# Nanobody design review: fructose-bisphosphatase

The target is fructose-bisphosphatase from Opisthokonta.

Target sequence: MPETKFDEIAVGRGTDLVTLTRWVLAQQQYVPEATGDLTLLLTSIQFGCKFVASKVKQAGLVNLLGLTGTANVQGEDVKKLDLLANDIFRNALISSGKACVLVSEEDENAMVIQDHNQRGKYIVTFDPLDGSSNIDCGVSIGTIFGIFKVADHENPTEKDLLRNGRELIAAGYCMYGSYCEMILSVGNGVNGFTLDPAIGEFIMTHPDTTLL

Starting nanobody: QVQLVESGGGLVQAGDSLRLSCAASGRAFFLMAMGWFRQALGKEREFVAVIALIGGFTYYTDSVKGRFTISRDNAKNTVYLQMNSLKPEDTAVYYCARSIPFFRKFRSEEGWYEYWGQGTQVTVSS

Predicted structure:
């Protein structure tokens, strides 16, 4: 018996499921100057989200979000998870070769990627484990990210993040609850994806949604 | 595609209350945050308040803390600014804006807000 909207959608689609990566590739066909770089960057973000989701589940935080008053999560464990999630995302984004500047909520300063072989054209902003300081209040936790293209990505500085010379390309939020769910916009609408842990892919479950 | 439309402005007396609304059209209600800025005549636009759409955090500029409350109705794609104990210095055009993505440390920087409404005038007479 299907217990969720996701099961009903998956059954209705048969074997032609739309992954987040396939969906982004399809959207990029309508962008004349697309090179596939955004798709590769989002693949790295998906990896970061899956890795963090695994660590959040291993730490038992998923179960605690629904049980106020039974949360015996130690402050040191939450801080360690924040630091780990930050490292996961920085490494994944650097390895992508598609970013020039990384801005993390957990870091005091922006990171300008110095290695020209690893430097790409996007600024990526992220909060790798948003809401972790409010776990005792039953607030959802997740990863927030934004992807920008700047006018001068050959010589980026932290000040360029605060100027009109940047353009938002994509933004999203990955929620770590009973299900691992990502909400993504690439500029035209909002789409929802649910991680299928058996195949390790984010599957589109809420096309053209306003909010989950 | 994204449109933000403010309403609820007007002329009131000092000490009065006023509630501003910001309606987002279509698929304009985005994941990150919605904020209010204001611009008095001859001044630069300044941050007033922001509410994160996920996580529920609110932040206010110091001059409005305790008097203004930002809230949201996700079903109506609408954000509200309840303004109590209004003062003549609150007189301004109030703008609704969408932040992308929400960072607590950049919450007051208008450069992080990509979409803006046309504004609604609030005038507080003494």
């Amino acid at each position: 018996m299907p217990e969720t909207k996701f099961d009903e959608i998956a059954v209705g689609r048969g074997t032609d499921l739309v992954t987040l990566t396939r969906w982004v590739l399809a959207q990029q066909q309508y962008v004349p100057e697309a090179t596939g770089d955004l798709t590769l960057l989002l693949t790295s973000i998906q990896f970061g989200c899956k890795f963090v989701a695994s660590k959040v589940k291993q730490a038992g935080l998923v179960n605690l979000l629904g049980l106020t008053g039974t949360a015996n999560v130690q402050g040191e464990d939450v801080k360690k998870l924040d630091l780990l999630a930050n490292d996961i995302f920085r490494n994944a984004l650097i390895s992508s070769g598609k970013a020039c500047v990384l801005v993390s909520e957990e870091d005091e300063n922006a990171m300008v990627i110095q290695d020209h072989n690893q430097r790409g054209k996007y600024i990526v902003t992220f909060d790798p484990l948003d809401g972790s300081s409010n776990i005792d209040c039953g607030v959802s936790i997740g990863t927030i990210f934004g992807i920008f293209k700047v006018a001068d990505h050959e010589n980026p500085t932290e000040k360029d993040l605060l100027r009109n010379g940047r353009e938002l390309i994509a933004a999203g939020y990955c929620m770590y609850g009973s299900y691992c769910e990502m909400i993504l916009s690439v500029g035209n609408g909002v789409n929802g994806f649910t991680l299928d842990p058996a195949i390790g892919e984010f599957i589109m479950t809420h096309p053209d949604t306003t909010l989950l | 595609q994204v449109q933000l439309v403010e309403s609820g402005g007007g002329l009131v007396q000092a000490g009065d209350s006023l509630r501003l609304s910001c309606a987002a059209s279509g698929r304009a209600f985005f994941l990150m945050a919605m904020g209010w800025f204001r611009q008095a005549l001859g001044k630069e636009r300044e941050f007033v308040a922001v509410i994160a759409l996920i996580g529920g955090f609110t932040y206010y500029t110091d001059s409005v803390k305790g008097r203004f409350t930002i809230s949201r109705d996700n079903a109506k794609n609408t954000v509200y600014l309840q303004m109590n104990s209004l003062k003549p210095e609150d007189t301004a055009v109030y703008y609704c804006a969408r932040s992308i993505p929400f960072f607590r440390k950049f919450r007051s920087e208008e450069g992080w807000y990509e979409y803006w409404g046309q504004g609604t005038q609030v005038t507080v007479s003494s």

None of these binders has been made or assayed, so every structure and outcome here is a prediction.

## CDR1 and the middle of CDR3

Round 1 makes the binder swaps F29->Y in CDR1 and F103->G in CDR3 (each chain is numbered sequentially), and predicted affinity falls. In the starting design, F29 has no stable partner, while F103 rests against the target's T125 and F126. The variant cannot be placed reliably, so its contacts are unknown. Trading a contacting ring for flexible glycine is the likelier cause, though the swaps are not separated. Neither is kept.

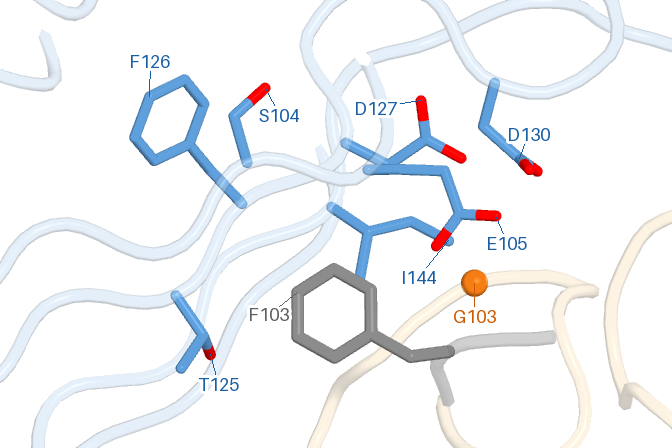
F103->G, laid onto the earlier pose near target T125 and F126, with the old side chain gray, the new residue orange and the target blue. The close-ups each come from a single predicted structure, whose polar contacts are dashed; only those that persist from model to model count as bonds in the text.

Round 2 makes the single CDR1 swap M32->D, for a large predicted gain. The methionine lies against the target's I144, A171 and G172, whereas the aspartate holds no lasting contact. The binder shifts: its F30 reaches target G172, and its F106 reaches target E158 and L161. Meanwhile binder L31 leaves target I183, and binder R104 loses its salt bridge to target D130. The benefit may therefore be indirect, coming from how the rest of the binder settles. This becomes the best design so far.

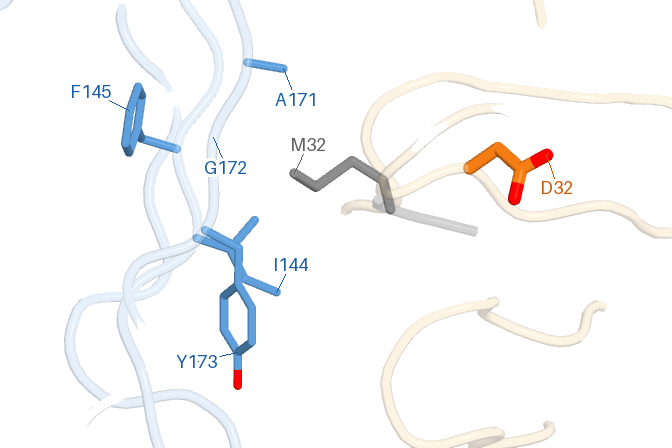
M32->D beside target I144, A171 and G172.

Round 3 pairs K105->I with W112->F in CDR3, and the modelled interaction gets much weaker. The lysine hydrogen-bonds to the target backbone at S104, D107 and E108. Isoleucine keeps a main-chain bond to target E105 and leans on V103, but its side chain cannot donate hydrogen bonds. The tryptophan spans the target's F148, L161, L162 and R166, while the smaller phenylalanine reaches only R166 and loses the backbone bond to it. Either swap could be costly, and both are dropped.

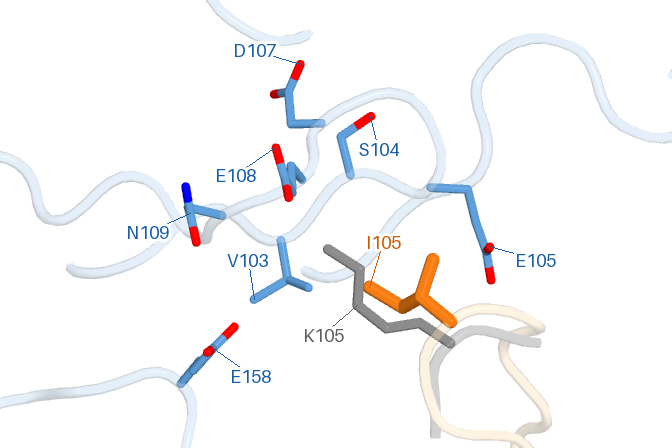
K105->I beside target S104, E105, D107 and E108.

With R104->I and Y113->S, both in CDR3, the round 4 design is predicted to bind far more weakly. Binder R104 forms salt bridges with the target's E105 and D127, while binder Y113 only grazes target R166. No dependable placement emerges for the variant. A branched hydrocarbon is plausibly a poor match for this acidic patch, although losing the tyrosine may also matter. The best design so far is unchanged.

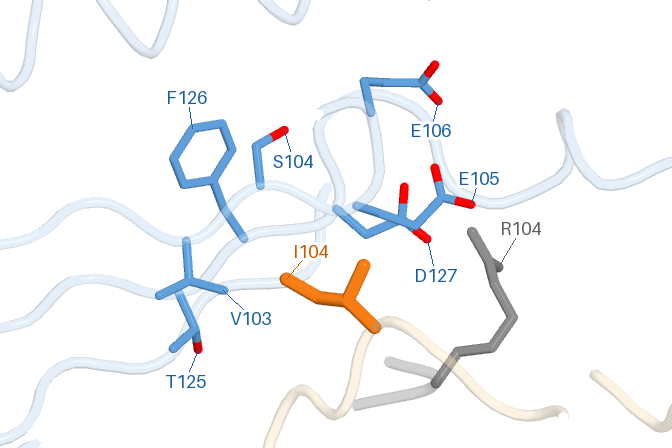
R104->I near target E105, E106 and D127.

## CDR3 and CDR2 beside the target's charged residues

Round 5 tries F102->Y and G111->H in CDR3, a pair strongly disfavored by the calculation. F102 brushes target I144, and the tyrosine finds no regular partner. G111 makes a backbone hydrogen bond to target R166, which histidine gives up for contact with target L162. The binder also moves, and among other changes its F30 gains target S185 while its I54 and F103 lose target Y173 and V103, respectively. The bulky histidine may force this movement, but the added hydroxyl cannot be ruled out. Both swaps are discarded.

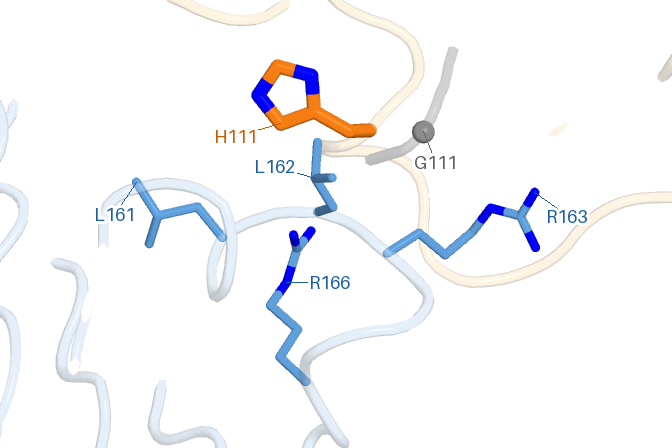
G111->H near target L161, L162 and R166.

Round 6 makes R104->K alone, and predicted affinity holds about level. Lysine keeps the backbone hydrogen bond to target E105 and the salt bridge to D127, and bridges to the target's D130 in place of E105. Binder R27 also leaves target T210. The acidic patch seems to accept either long, positive side chain. Arginine stays.

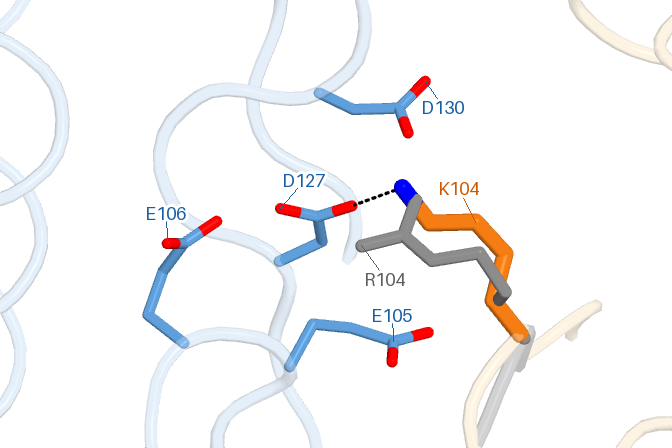
R104->K among target E105, D127 and D130.

In round 7, F57->R in CDR2 and E114->D in CDR3 give a predicted gain. The phenylalanine sits against the target's N134 and V139, whereas arginine forms a salt bridge with target D130. At binder position 114, the shorter aspartate preserves the salt bridge to target R166 without lying along it. Binder K105 also settles against target E105. The new charge pair is an appealing explanation, but neither swap is tested alone. Both join D32 in the best design so far.

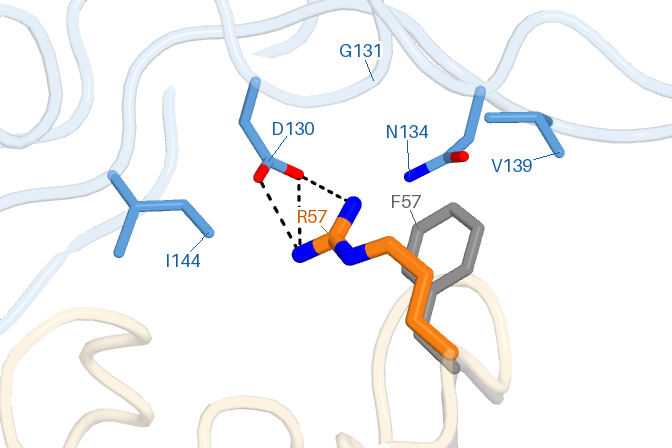
F57->R near target D130, N134 and V139.

Round 8 introduces G111->A in CDR3, and the calculation shows no clear preference. Alanine touches target L162, as histidine does, yet retains the backbone hydrogen bond to target R166. Elsewhere, binder K105 loses its close fit against target E105 and its bond to the backbone of E108. There appears to be room for a methyl group, with no net benefit, so glycine remains.

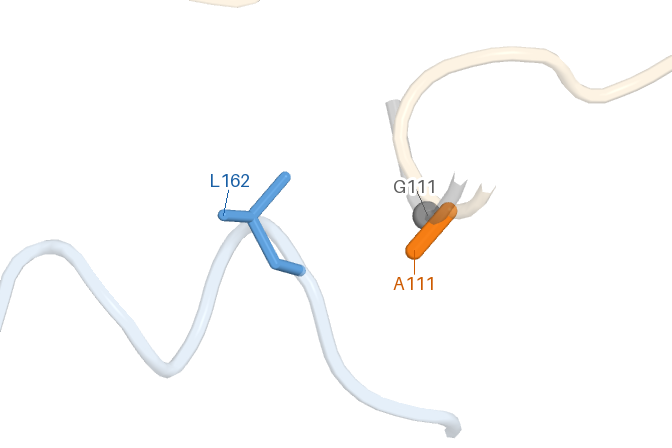
G111->A beside target L162.

## The target's hydrophobic strands and the L162 helix

Round 9 combines P101->I and E110->P in CDR3, and the design is predicted to bind more tightly. P101 contacts the target's G146 and F148; isoleucine keeps F148 and extends to L168 and A171, a nonpolar surface suited to a branched hydrocarbon. Binder position 110 has no persistent contact before or after. Improved packing at 101 may be responsible, though proline at 110 could help by stiffening the loop. Both swaps enter the best design so far.

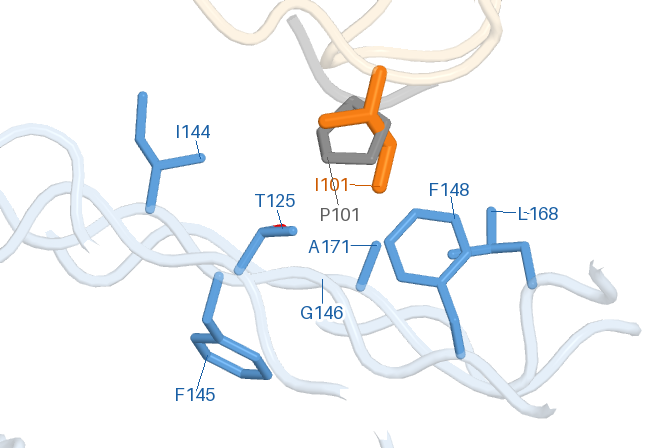
P101->I among target G146, F148, L168 and A171.

Round 10 makes F29->S and F30->I in CDR1, at a predicted loss. By now binder F29 lies across the target's L168, A171 and S185, and serine merely skims V190 and L211. Binder F30 covers the target's G172, I183, V190 and L211, of which isoleucine keeps only L211. Binder L31 also leaves target I144, and binder R104 loses a bond to the backbone of target E105. The smaller side chains probably leave this hydrophobic surface poorly covered. Both rings are retained.

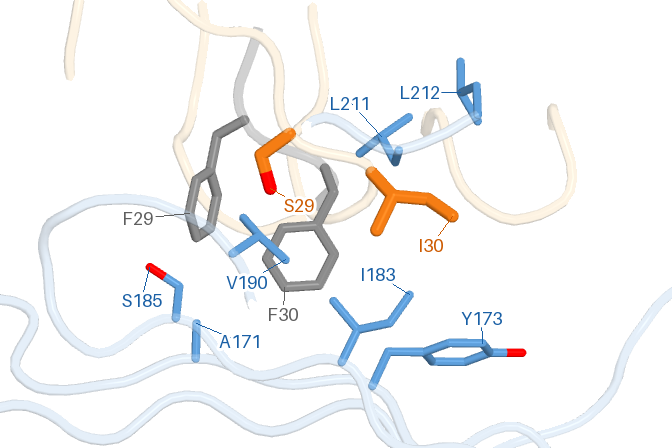
F29->S and F30->I near target I183, S185, V190 and L211.

Round 11 tries I54->V in CDR2, with essentially no change in predicted affinity. Both side chains rest on target Y173, which suggests that isoleucine's extra carbon adds little. The best design so far keeps I54.

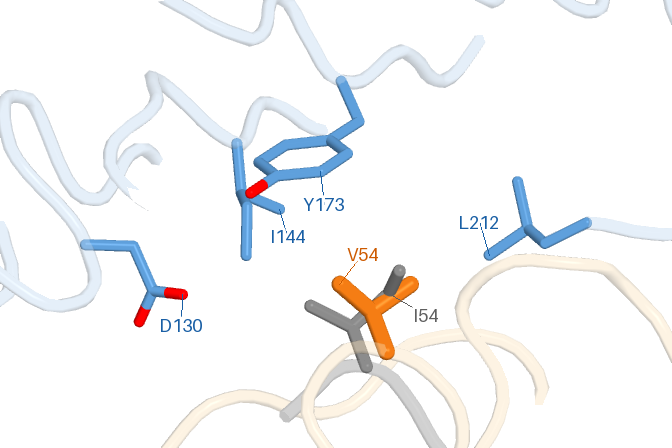
I54->V near target I144 and Y173.

Round 12 brings D32->A in CDR1 together with E109->R in CDR3, and predicted affinity falls sharply. Neither residue at binder position 32 engages the target consistently, and both residues at 109 touch target L162, so the contacts do not explain the result. Each swap removes a negative charge and one adds a positive charge, which might alter loop shape or longer-range electrostatics. Neither is carried forward.

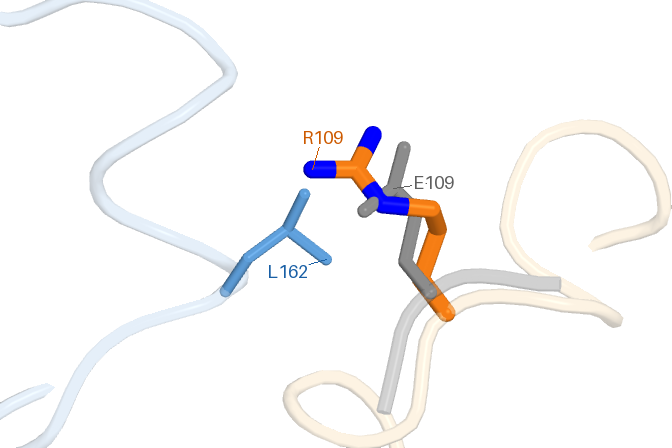
E109->R beside target L162.

In round 13, F30->L in CDR1 accompanies I54->V in CDR2, and the modelled interaction gets weaker. Leucine holds the target's I183 and L211 but misses G172 and V190, while binder L31 moves from target I144 to Y173. Valine still meets target Y173. Because I54->V alone is about neutral, the loss probably comes from position 30, where a broad ring seems to fit better than either aliphatic residue tried. The pair is set aside.

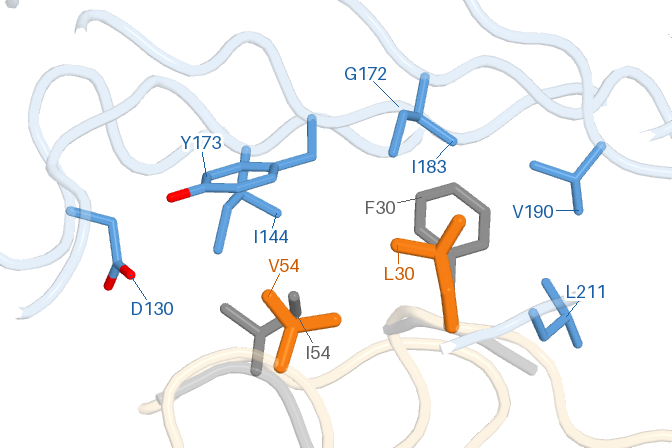
F30->L and I54->V near target G172, Y173, I183, V190 and L211.

## Around the target's E105, Y173 and L168

The CDR3 swaps of round 14, I101->M and F103->K, are disfavored by the calculation. Methionine keeps target F148 but exchanges L168 and A171 for F145 and G146. Binder F103 fits against the target's V103, E105, T125 and F126. Lysine keeps much of that contact, hydrogen-bonds to the target backbone at V103 and F126, and forms a salt bridge with E105. These bonds may not repay the cost of stripping water from a charge, or the methionine may be at fault. Neither swap is adopted.

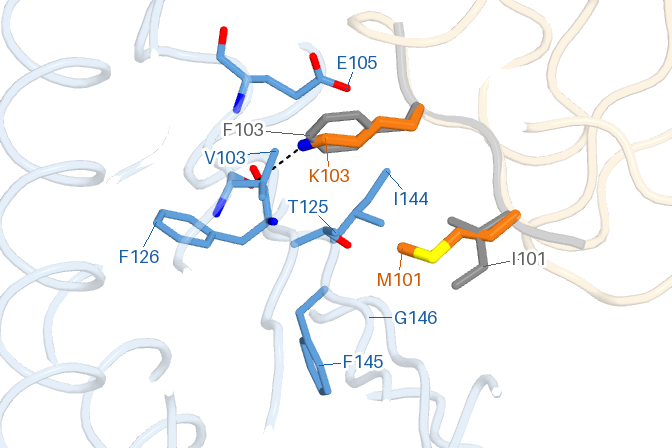
I101->M and F103->K near target V103, E105, F126, F145 and G146.

Round 15 applies R104->K to the best design so far, and the modelled interaction is about as strong as before. Here arginine lies against target E105, with both a salt bridge and hydrogen bonds to it. Lysine retains only the bond from its own backbone, so that particular salt bridge appears dispensable. R104 remains in place.

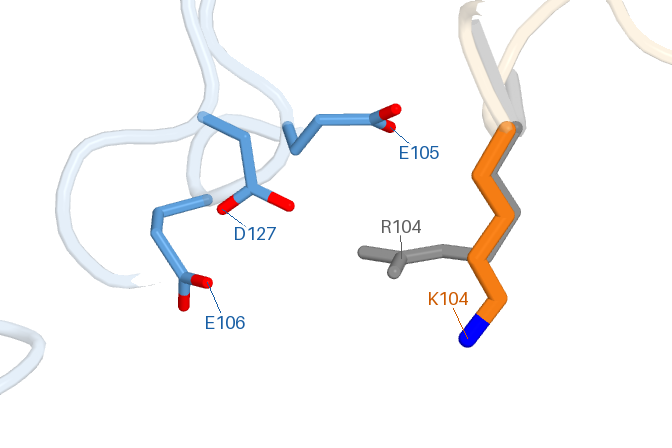
R104->K beside target E105, E106 and D127.

Round 16 makes L31->Y in CDR1 and I54->F in CDR2, and the result is a large predicted loss. The leucine sits on the target's I144, A171 and G172; tyrosine trades I144 for Y173 and hydrogen-bonds to the backbone of A171. Phenylalanine at 54 spreads from target Y173 to S140 and M175. Other binder residues pick up contacts too, but F29 loses target A171 and F30 loses target G172 and V190. The larger rings may crowd CDR1 out of its fit, and both are rejected.

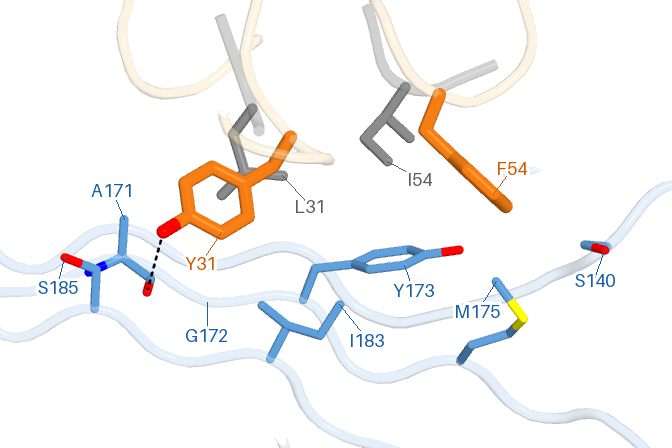
L31->Y and I54->F among target S140, A171, G172, Y173 and M175.

Round 17 makes I101->V in CDR3, and predicted affinity hardly moves. Valine keeps target L168 while giving up F148 and A171, and binder R104 loses a hydrogen bond to the backbone of target E105. Reaching target L168 may be what counts at this position, since isoleucine and valine do so and proline and methionine do not. Isoleucine stays.

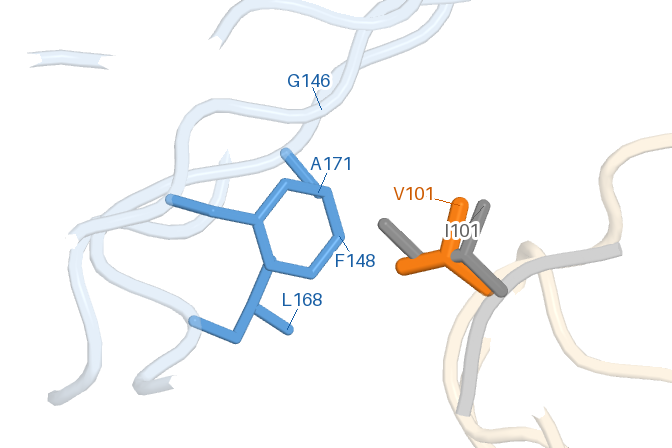
I101->V near target F148, L168 and A171.

## The interface as a whole

The best design overall comes from round 9. It carries M32->D, F57->R, P101->I, E110->P and E114->D, has a confidently modelled interface, and is predicted to bind far more tightly than the starting nanobody.

Final sequence: QVQLVESGGGLVQAGDSLRLSCAASGRAFFLDAMGWFRQALGKEREFVAVIALIGGRTYYTDSVKGRFTISRDNAKNTVYLQMNSLKPEDTAVYYCARSIIFFRKFRSEPGWYDYWGQGTQVTVSS

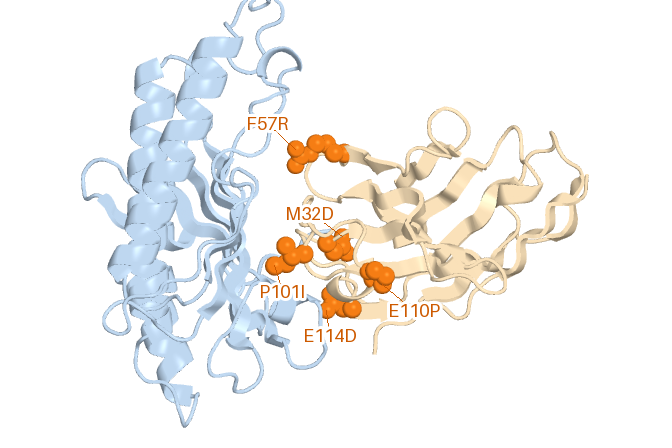
The final complex, with the target pale blue, the binder pale orange and the side chains that differ from the start shown as orange spheres.

The predictions favor hydrophobic side chains of well-matched size over the target's strands. In the binder, that means F29, F30 and L31 on the surface around target A171, G172 and I183, with the clearest case for a ring at 30. Isoleucine or valine serves at binder position 54, against target Y173, and at 101, against target L168. In CDR3, the favored designs keep F103 on target T125 and F126, and W112 across target F148, L161, L162 and R166. Binder I100 and F106 add to this packing but are never varied.

At the polar edges, the predictions favor arginine or lysine at binder position 104 beside target E105, lysine at 105 to bond with the target backbone, and glycine or alanine at 111. Binder R57 and D114, favored as a pair, complement target D130 and R166. Aspartate is strongly preferred to methionine at binder position 32, despite having no stable contact of its own.

The changes to avoid, mostly judged from paired swaps, are shrinking the binder's rings at 29, 30 or 112, putting glycine or lysine at 103, and replacing the positive residues at 104 or 105 with isoleucine. The calculation also disfavors large rings at 31 and 54 together, histidine at 111 with tyrosine at 102, and the joint removal of the acids at 32 and 109. Extra contacts alone do not ensure a predicted gain, particularly when they displace existing hydrophobic packing.